# Nanobody substitutions against an ABM domain-containing protein

The nanobody covered a patch of the ABM domain-containing protein where helices meet a loop rich in proline and glycine and the strand that follows it. All structures and binding effects described here were computed, and none was measured in an experiment.

Target sequence: MTTSSTAVTVIARLRAAPGQEAAVRRQALSLVAPALAEPGCLSYRPYEDPLEPGSWIVVEEWTDRAAFDAHLRSPHLAAAMAAGPELLSGPPQETVLVRAD

Starting nanobody: QVQLVESGGGMVQPGGSLRLSCAASGFTFSEYYMSWVRRAPGKGPEWVSTINTNGGIAYYADSVKGRFTISRDNAKNTLYLQMNSLKPEDTALYYCARGGKGYADTDALDYWGQGTQVTVSS

Folding the sequences together gives this model.
Amino acid sequence: MTTSSTAVTVIARLRAAPGQEAAVRRQALSLVAPALAEPGCLSYRPYEDPLEPGSWIVVEEWTDRAAFDAHLRSPHLAAAMAAGPELLSGPPQETVLVRAD
Amino acid sequence: QVQLVESGGGMVQPGGSLRLSCAASGFTFSEYYMSWVRRAPGKGPEWVSTINTNGGIAYYADSVKGRFTISRDNAKNTLYLQMNSLKPEDTALYYCARGGKGYADTDALDYWGQGTQVTVSS
Repeated sequence: MTTSSTAVTVIARLRAAPGQEAAVRRQALSLVAPALAEPGCLSYRPYEDPLEPGSWIVVEEWTDRAAFDAHLRSPHLAAAMAAGPELLSGPPQETVLVRAD
Repeated sequence: QVQLVESGGGMVQPGGSLRLSCAASGFTFSEYYMSWVRRAPGKGPEWVSTINTNGGIAYYADSVKGRFTISRDNAKNTLYLQMNSLKPEDTALYYCARGGKGYADTDALDYWGQGTQVTVSS
């Protein structure tokens, strides 16, 4: 039994700065196709809180931790992160999970 | 064993500047997001600024944006906050706090220093 092939689920949380809700929506949606094209991406699904415009959760599934780590080095994510201080009220927050069973 | 020690606080007049430092030990500093949080008399903690692991990306509360600059020196395991154009409402105990490990921040700030006092008054 090996632990190196365990899929990971990532919950990323974002909050748009005041006035940047439309720009954050555009950026969140623009990352879907590039992320899905990455090796080891199983799903990549952004959701907006219907009661709090500009508050987003992205639910990601990756074949293993190495695939997720490679995603974090991708040019498309690097560009999105560089825009963060203008678009977001604070840093993105992420939780990396594995199934308990 | 995680230790965060702030320094550089003091008394200044409105419009003045201070530079805070935070010496980190007991963990791999360069792998963590780091934050400054302040607590004014009679108030709860207020987030001030956060910097990513390599120092290339920084976030600020609206109340300090344009006046404060967060930075880090990973070779010296030190976090900094340059505070310019200080106002009486910046008077607070300033804490260095450890954030998320790796490539993302977290909402848990589980290790804090003892704080350094900044007092802005005429």

Numbering is sequential along each chain, without an antibody scheme. At the start, the binder's CDR2 residue Y59 lay across target G84, P85, G90, P91 and P92, and nearby I57 met target M81 and P85. Binder W47 (framework) and T50 (CDR2) rested against target P91. In CDR3, Y103 hydrogen-bonded to target R65 and leaned on the target's helical F68 and L72.

## G100T and A104P

With G100T and A104P in CDR3, computed binding stayed about level. Position 100 made no lasting contact either way. A104 had only grazed target E94, whereas proline formed a backbone hydrogen bond with it and met target M81, P91 and P92. The contacts did not explain why this brought no gain, and the start remained the running best.

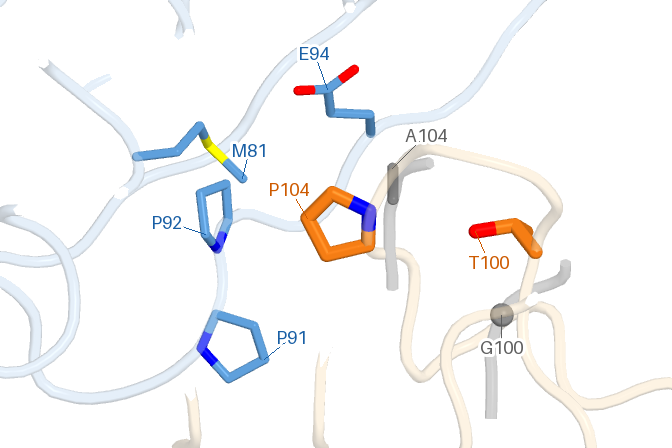
A104P and G100T with target M81, P91, P92 and E94, showing old side chains in gray, new ones in orange and target residues in blue. In every panel, a dashed line is a polar contact in that particular model; some don't hold up in repeat predictions, and the text doesn't count them.

## A58D and Y59I

The CDR2 pair A58D and Y59I sent computed binding far down. A58 had only brushed target P85, while Y59 had spanned the target's glycines and prolines. The candidate could not be placed reliably. Isoleucine may have been a poor replacement for a flat ring, though the new charge could also have contributed.

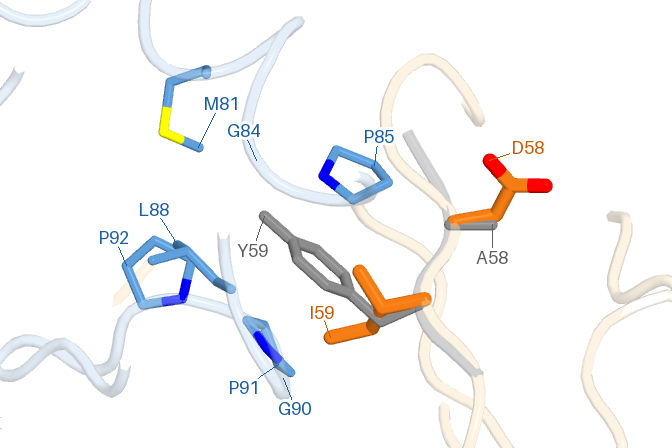
Y59I and A58D laid onto the earlier pose, with target G84, P85, P91 and P92.

## Y33R, I57A and A58V

After Y33R, I57A and A58V, computed binding dropped steeply. No dependable pose emerged. Alanine probably gave up much of I57's nonpolar contact with target M81 and P85, and arginine put a charge where CDR1's Y33 had skimmed that methionine. The effect of A58V could not be separated.

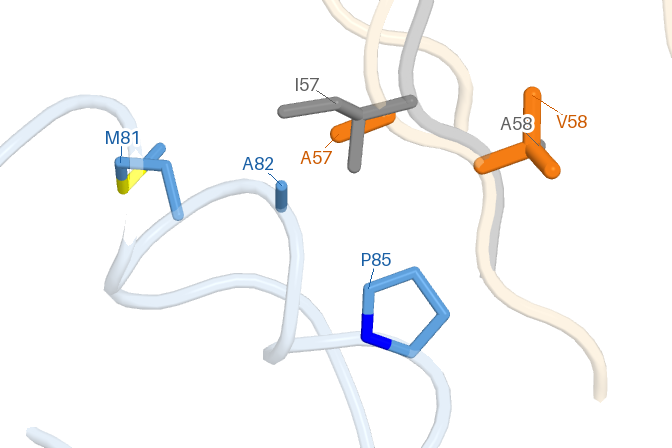
I57A and A58V overlaid on the earlier pose, beside target M81, A82 and P85.

## T50R and Y59E

Combining T50R with Y59E lowered computed binding greatly. Both original CDR2 residues had rested on target P91, and the candidate's placement was uncertain. Charged side chains likely suited this spot poorly, since proline and glycine offer no countercharge to repay the loss of surrounding water.

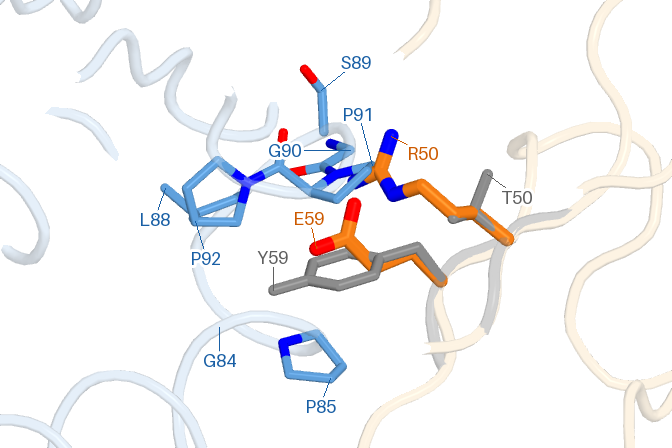
Y59E and T50R on the earlier pose, with target P85, G90, P91 and P92.

## E31D, G100P and T106S

E31D in CDR1, with G100P and T106S in CDR3, took computed binding down sharply. The old contacts explained little: E31 and G100 had no persistent partner, and T106 scarcely reached target Q93. Replacing flexible glycine with proline may have distorted CDR3, but there was no trustworthy pose to check.

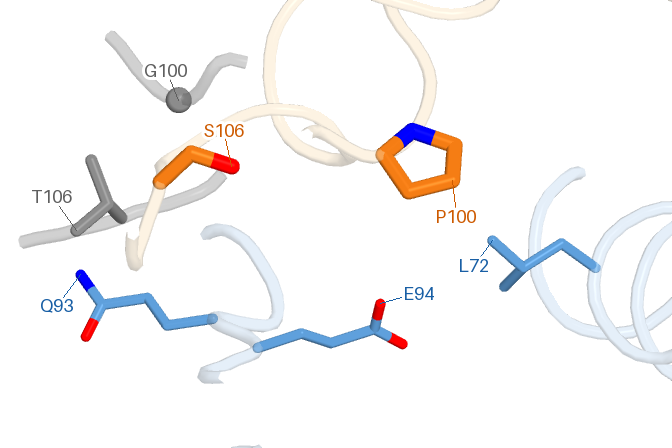
T106S and G100P with target L72, Q93 and E94.

## I57K, Y59M and Y103W

For I57K, Y59M and Y103W, computed binding fell a long way. The candidate had no settled pose. It altered both the CDR2 contacts around target P85 and the CDR3 tyrosine whose partners were target R65, F68 and L72. Added charge, a lost ring or extra bulk could each have mattered.

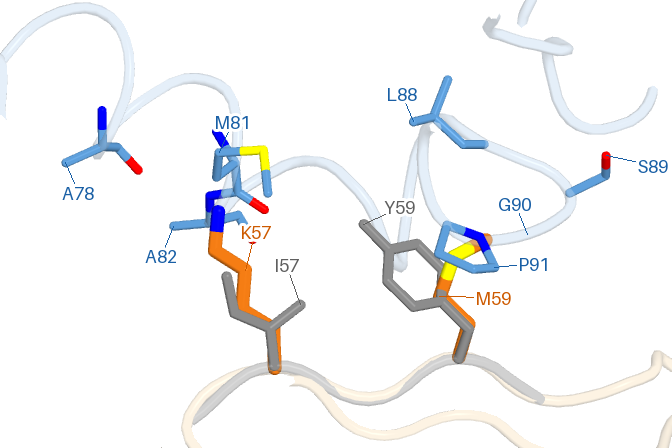
Y59M and I57K superimposed on the earlier pose, near target M81, A82, G90 and P91.

## Y33W and D105N

With Y33W in CDR1 and D105N in CDR3, computed binding went up. The larger tryptophan settled against target M81, which tyrosine had hardly reached. D105 had sat loosely by target P92, Q93 and E94, whereas asparagine hydrogen-bonded to the target's P92 backbone and paired its own backbone with that of target E94. Binder Y103 also gained target R73, and binder D107 gained target Q93.

An amide can donate a hydrogen bond where a carboxylate cannot, and removing a negative charge near target E94 may have helped too. Neither substitution was tested alone, and both entered the running best.

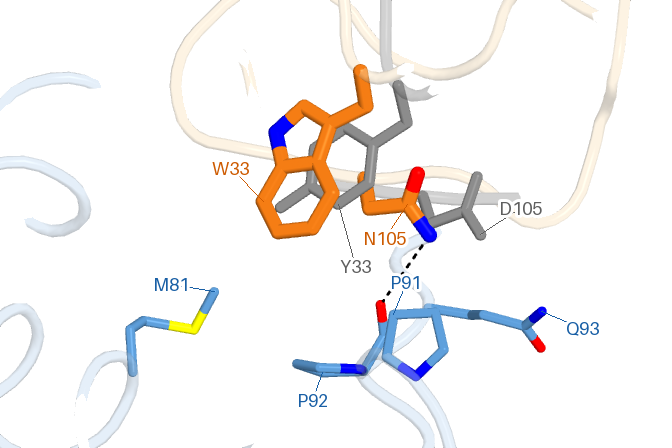
D105N and Y33W with target M81, P91, P92 and Q93.

## G56I, I57V and A58P

G56I, I57V and A58P in CDR2 pushed computed binding far below the new running best. The shorter valine kept target P85 but lost target M81. Position 56 still had no steady partner, and position 58 still only grazed target P85. The lost methionine contact was a plausible cause, as was a change in loop shape.

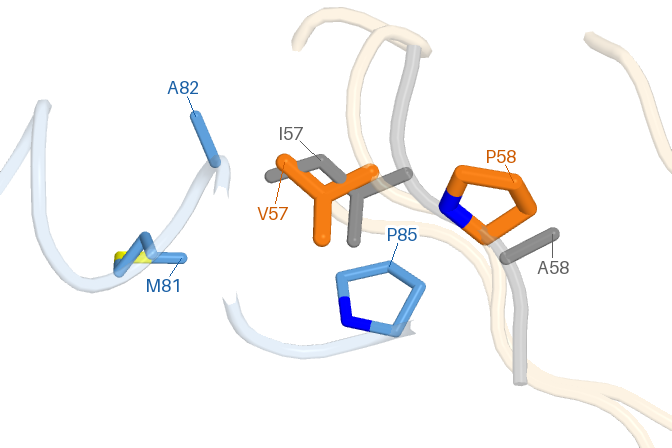
I57V and A58P beside target M81, A82 and P85.

## A104L, T106L and D107W

Enlarging CDR3 through A104L, T106L and D107W brought a large fall in computed binding. L104 lay against target F68 and L72, where alanine had only brushed target L72 and E94. Position 106 stayed marginal, and W107 met target Q93 as aspartate had. These contacts did not account for the fall.

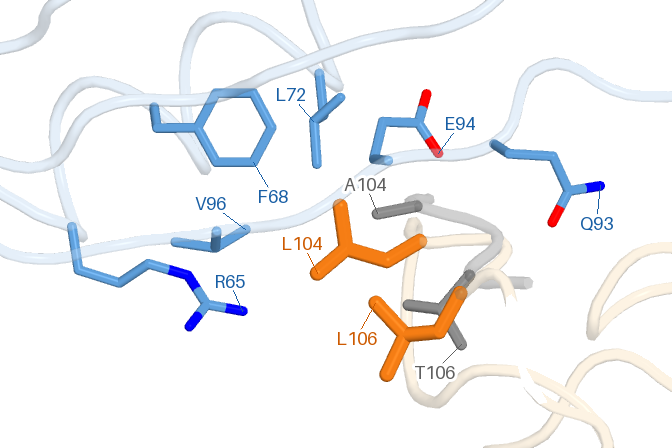
A104L and T106L with target F68, L72, Q93 and E94.

## Y59H, Y103H and T106S

With Y59H, Y103H and T106S, computed binding went down heavily. In the running best, Y59 covered the target's prolines, Y103 met target L72 and R73, and T106 skimmed the target strand. No reliable pose remained, perhaps because histidine, though aromatic, is smaller and more polar than tyrosine.

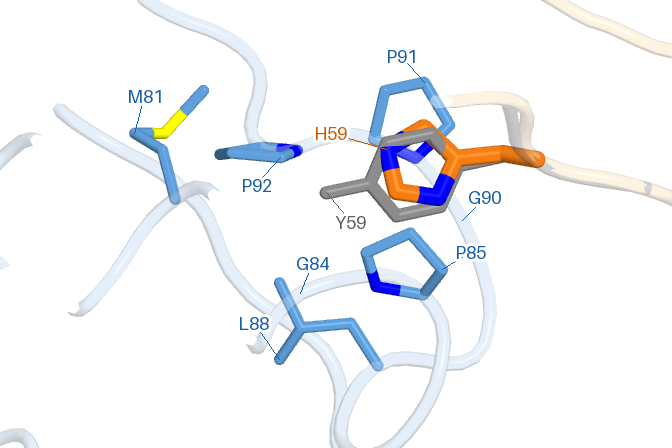
Y59H laid onto the earlier pose, with target G84, P85, P91 and P92.

## I57R and Y59L

I57R and Y59L cut computed binding severely. The binder's position became uncertain. Arginine brought charge to a site that had faced nonpolar target M81 and P85. Leucine kept position 59 hydrophobic, but probably could not reproduce the broad face that tyrosine presented to the target loop.

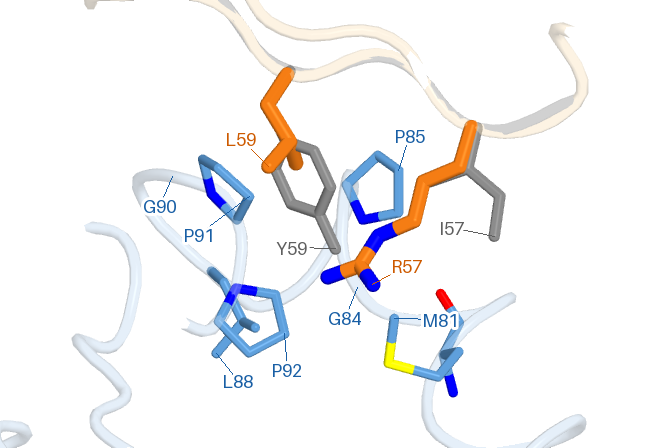
Y59L and I57R overlaid on the earlier pose, near target M81, P85 and P91.

## T50Y, Y59N and T106N

The candidate carrying T50Y, Y59N and T106N showed much lower computed binding. It could not be positioned with confidence. Tyrosine may have crowded T50's place against target P91, while asparagine removed the ring at position 59. T106 had offered little direct contact to lose.

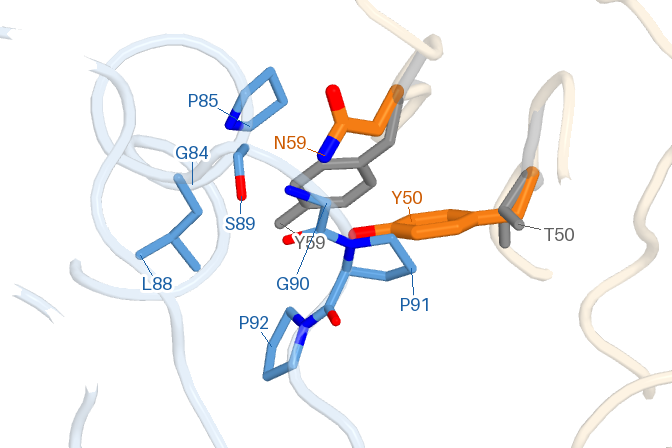
Y59N and T50Y on the earlier pose, with target P85, G90, P91 and P92.

## Y59G, Y103E and A104F

Under Y59G, Y103E and A104F, computed binding plunged. Glycine removed the side chain covering the target's prolines, and glutamate replaced the ring beside target L72 and R73. Phenylalanine at the lightly engaged position 104 evidently did not compensate, and no convincing complex was predicted.

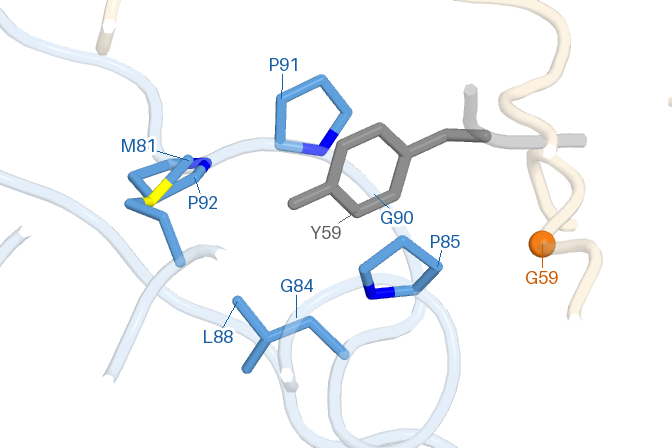
Y59G with target G84, P85, G90, P91 and P92.

## Y59N, T106H and D107S

Y59N, T106H and D107S drove computed binding far down. With no credible pose, the loss of Y59's broad contact was the likeliest explanation. The CDR3 substitutions may have added to it, as D107 had rested on target Q93 and T106 had lightly touched the same strand.

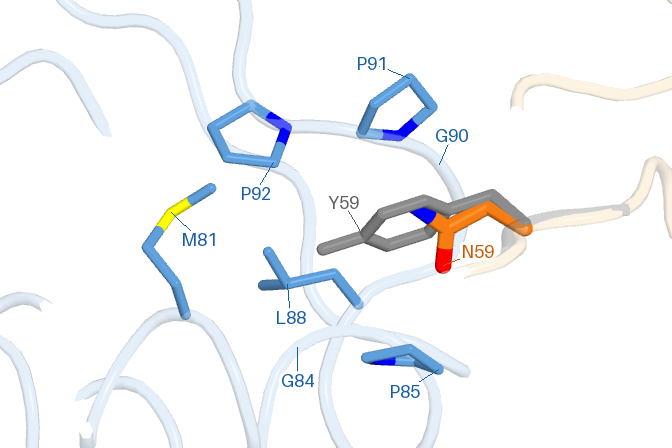
Y59N superimposed on the earlier pose, beside target G84, P85, P91 and P92.

## Y59E, Y103N and T106E

After Y59E, Y103N and T106E, computed binding was far lower. Both contacting tyrosines gave way to smaller polar residues, and position 106 gained a negative charge near target E94. Lost nonpolar contact and repulsion were both plausible, but the pose was too uncertain to distinguish them.

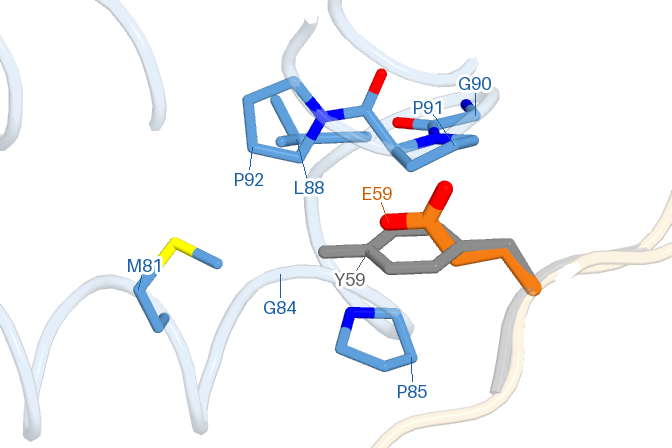
Y59E laid onto the earlier pose, with target P85, G90, P91 and P92.

## A104L, N105R and T106A

The CDR3 substitutions A104L, N105R and T106A raised computed binding. Positions 104 and 106, previously marginal, each formed a backbone hydrogen bond with the backbone of target E94. L104 also met target P91 and Q93, and A106 met target Q93 and E94. R105 lost asparagine's hydrogen bonds and only skimmed the strand.

Elsewhere, binder I57 gained target A82, binder Y103 traded target R73 for E94 and V96, and binder D107 left target Q93. CDR3 appeared to have settled differently along the strand. A104L had faced a target helix when combined with T106L and D107W, so its role seemed to depend on its neighbours. All three substitutions joined the running best.

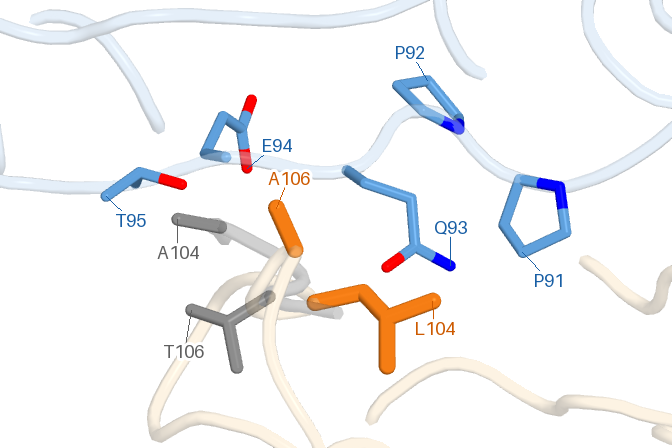
A104L and T106A, with the old binder laid onto the new pose, beside target P91, Q93 and E94.

## A58P and L104A

With A58P and the reversion L104A, computed binding went down steeply. Position 58 still hardly reached target P85. Alanine lost leucine's close contacts with target P91 and Q93, and both positions 104 and 106 lost their backbone bonds to target E94. Binder I57 also lost target A82. The larger side chain may have held CDR3 against the strand, though A58P could have shared the blame.

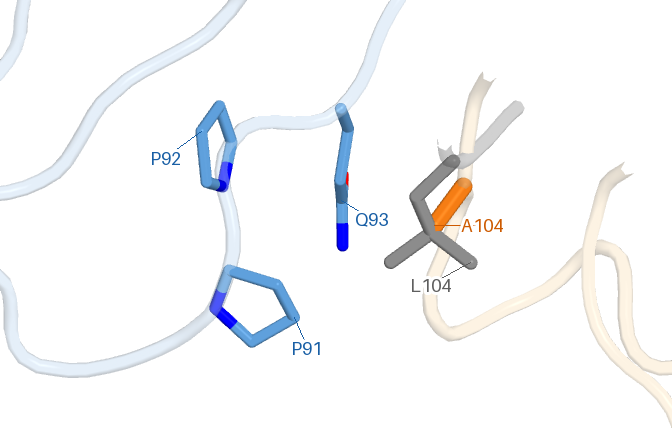
L104A with target P91, P92 and Q93.

## A58P, L104P and A106V

A58P, L104P and A106V moved computed binding up. P104 kept the backbone bond to target E94 and nestled against target M81, P92 and E94. V106 took over leucine's former partners, target P91 and Q93, and its backbone bonded to target Q93 in place of E94. The backbone of binder K101 gained a hydrogen bond to target R65, while binder P58 remained peripheral.

Proline may have stiffened CDR3 while valine supplied nonpolar contact. P104 had brought no gain alongside G100T, so any benefit probably depended on context. All three substitutions were kept.

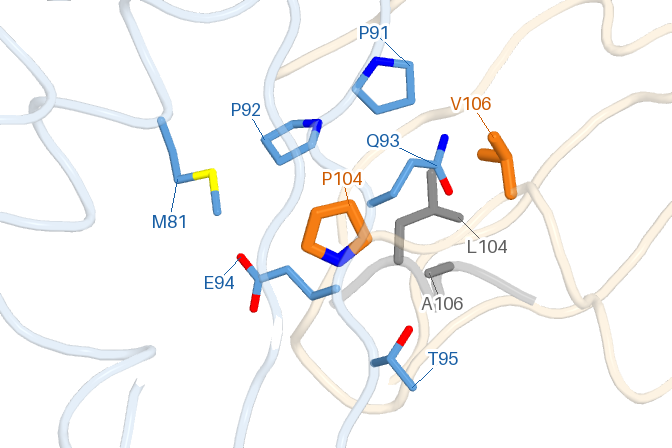
L104P and A106V with target M81, P91, P92, Q93 and E94.

## Y33W, A58P, A104P, D105R and T106V together

This last candidate was the best overall, with a confidently modelled interface and computed binding far above the start.

Final sequence: QVQLVESGGGMVQPGGSLRLSCAASGFTFSEYWMSWVRRAPGKGPEWVSTINTNGGIPYYADSVKGRFTISRDNAKNTLYLQMNSLKPEDTALYYCARGGKGYPRVDALDYWGQGTQVTVSS

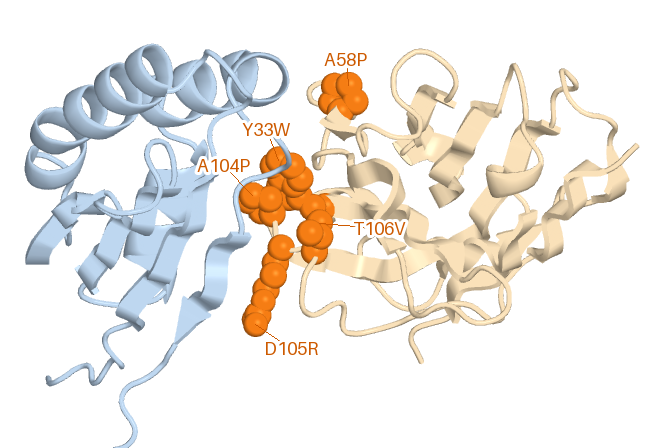
The whole final complex, with the target pale blue, the binder pale orange and side chains that differ from the start as orange spheres.

The predictions favored a nonpolar CDR2 face: tyrosine at 59 across the target's prolines and glycines, isoleucine at 57 against target M81, A82 and P85, and T50 with framework W47 on target P91. Tryptophan at 33 arrived with a gain, although it was not among the final contacts.

In CDR3, they favored Y103 against target F68, L72, E94 and V96, followed by a backbone able to hydrogen-bond along the target strand. Proline at 104 with valine at 106 did best, with binder R105 resting on target T95 and the backbone of binder D107 bonding to target Q93.

The predictions argued against replacing binder Y59, I57, T50 or Y103, adding charge to the CDR2 face, combining bulky residues at 104, 106 and 107, or placing proline at 100. Every such candidate fell sharply in computed binding, but each carried several substitutions, so these cautions apply most firmly to the combinations tried.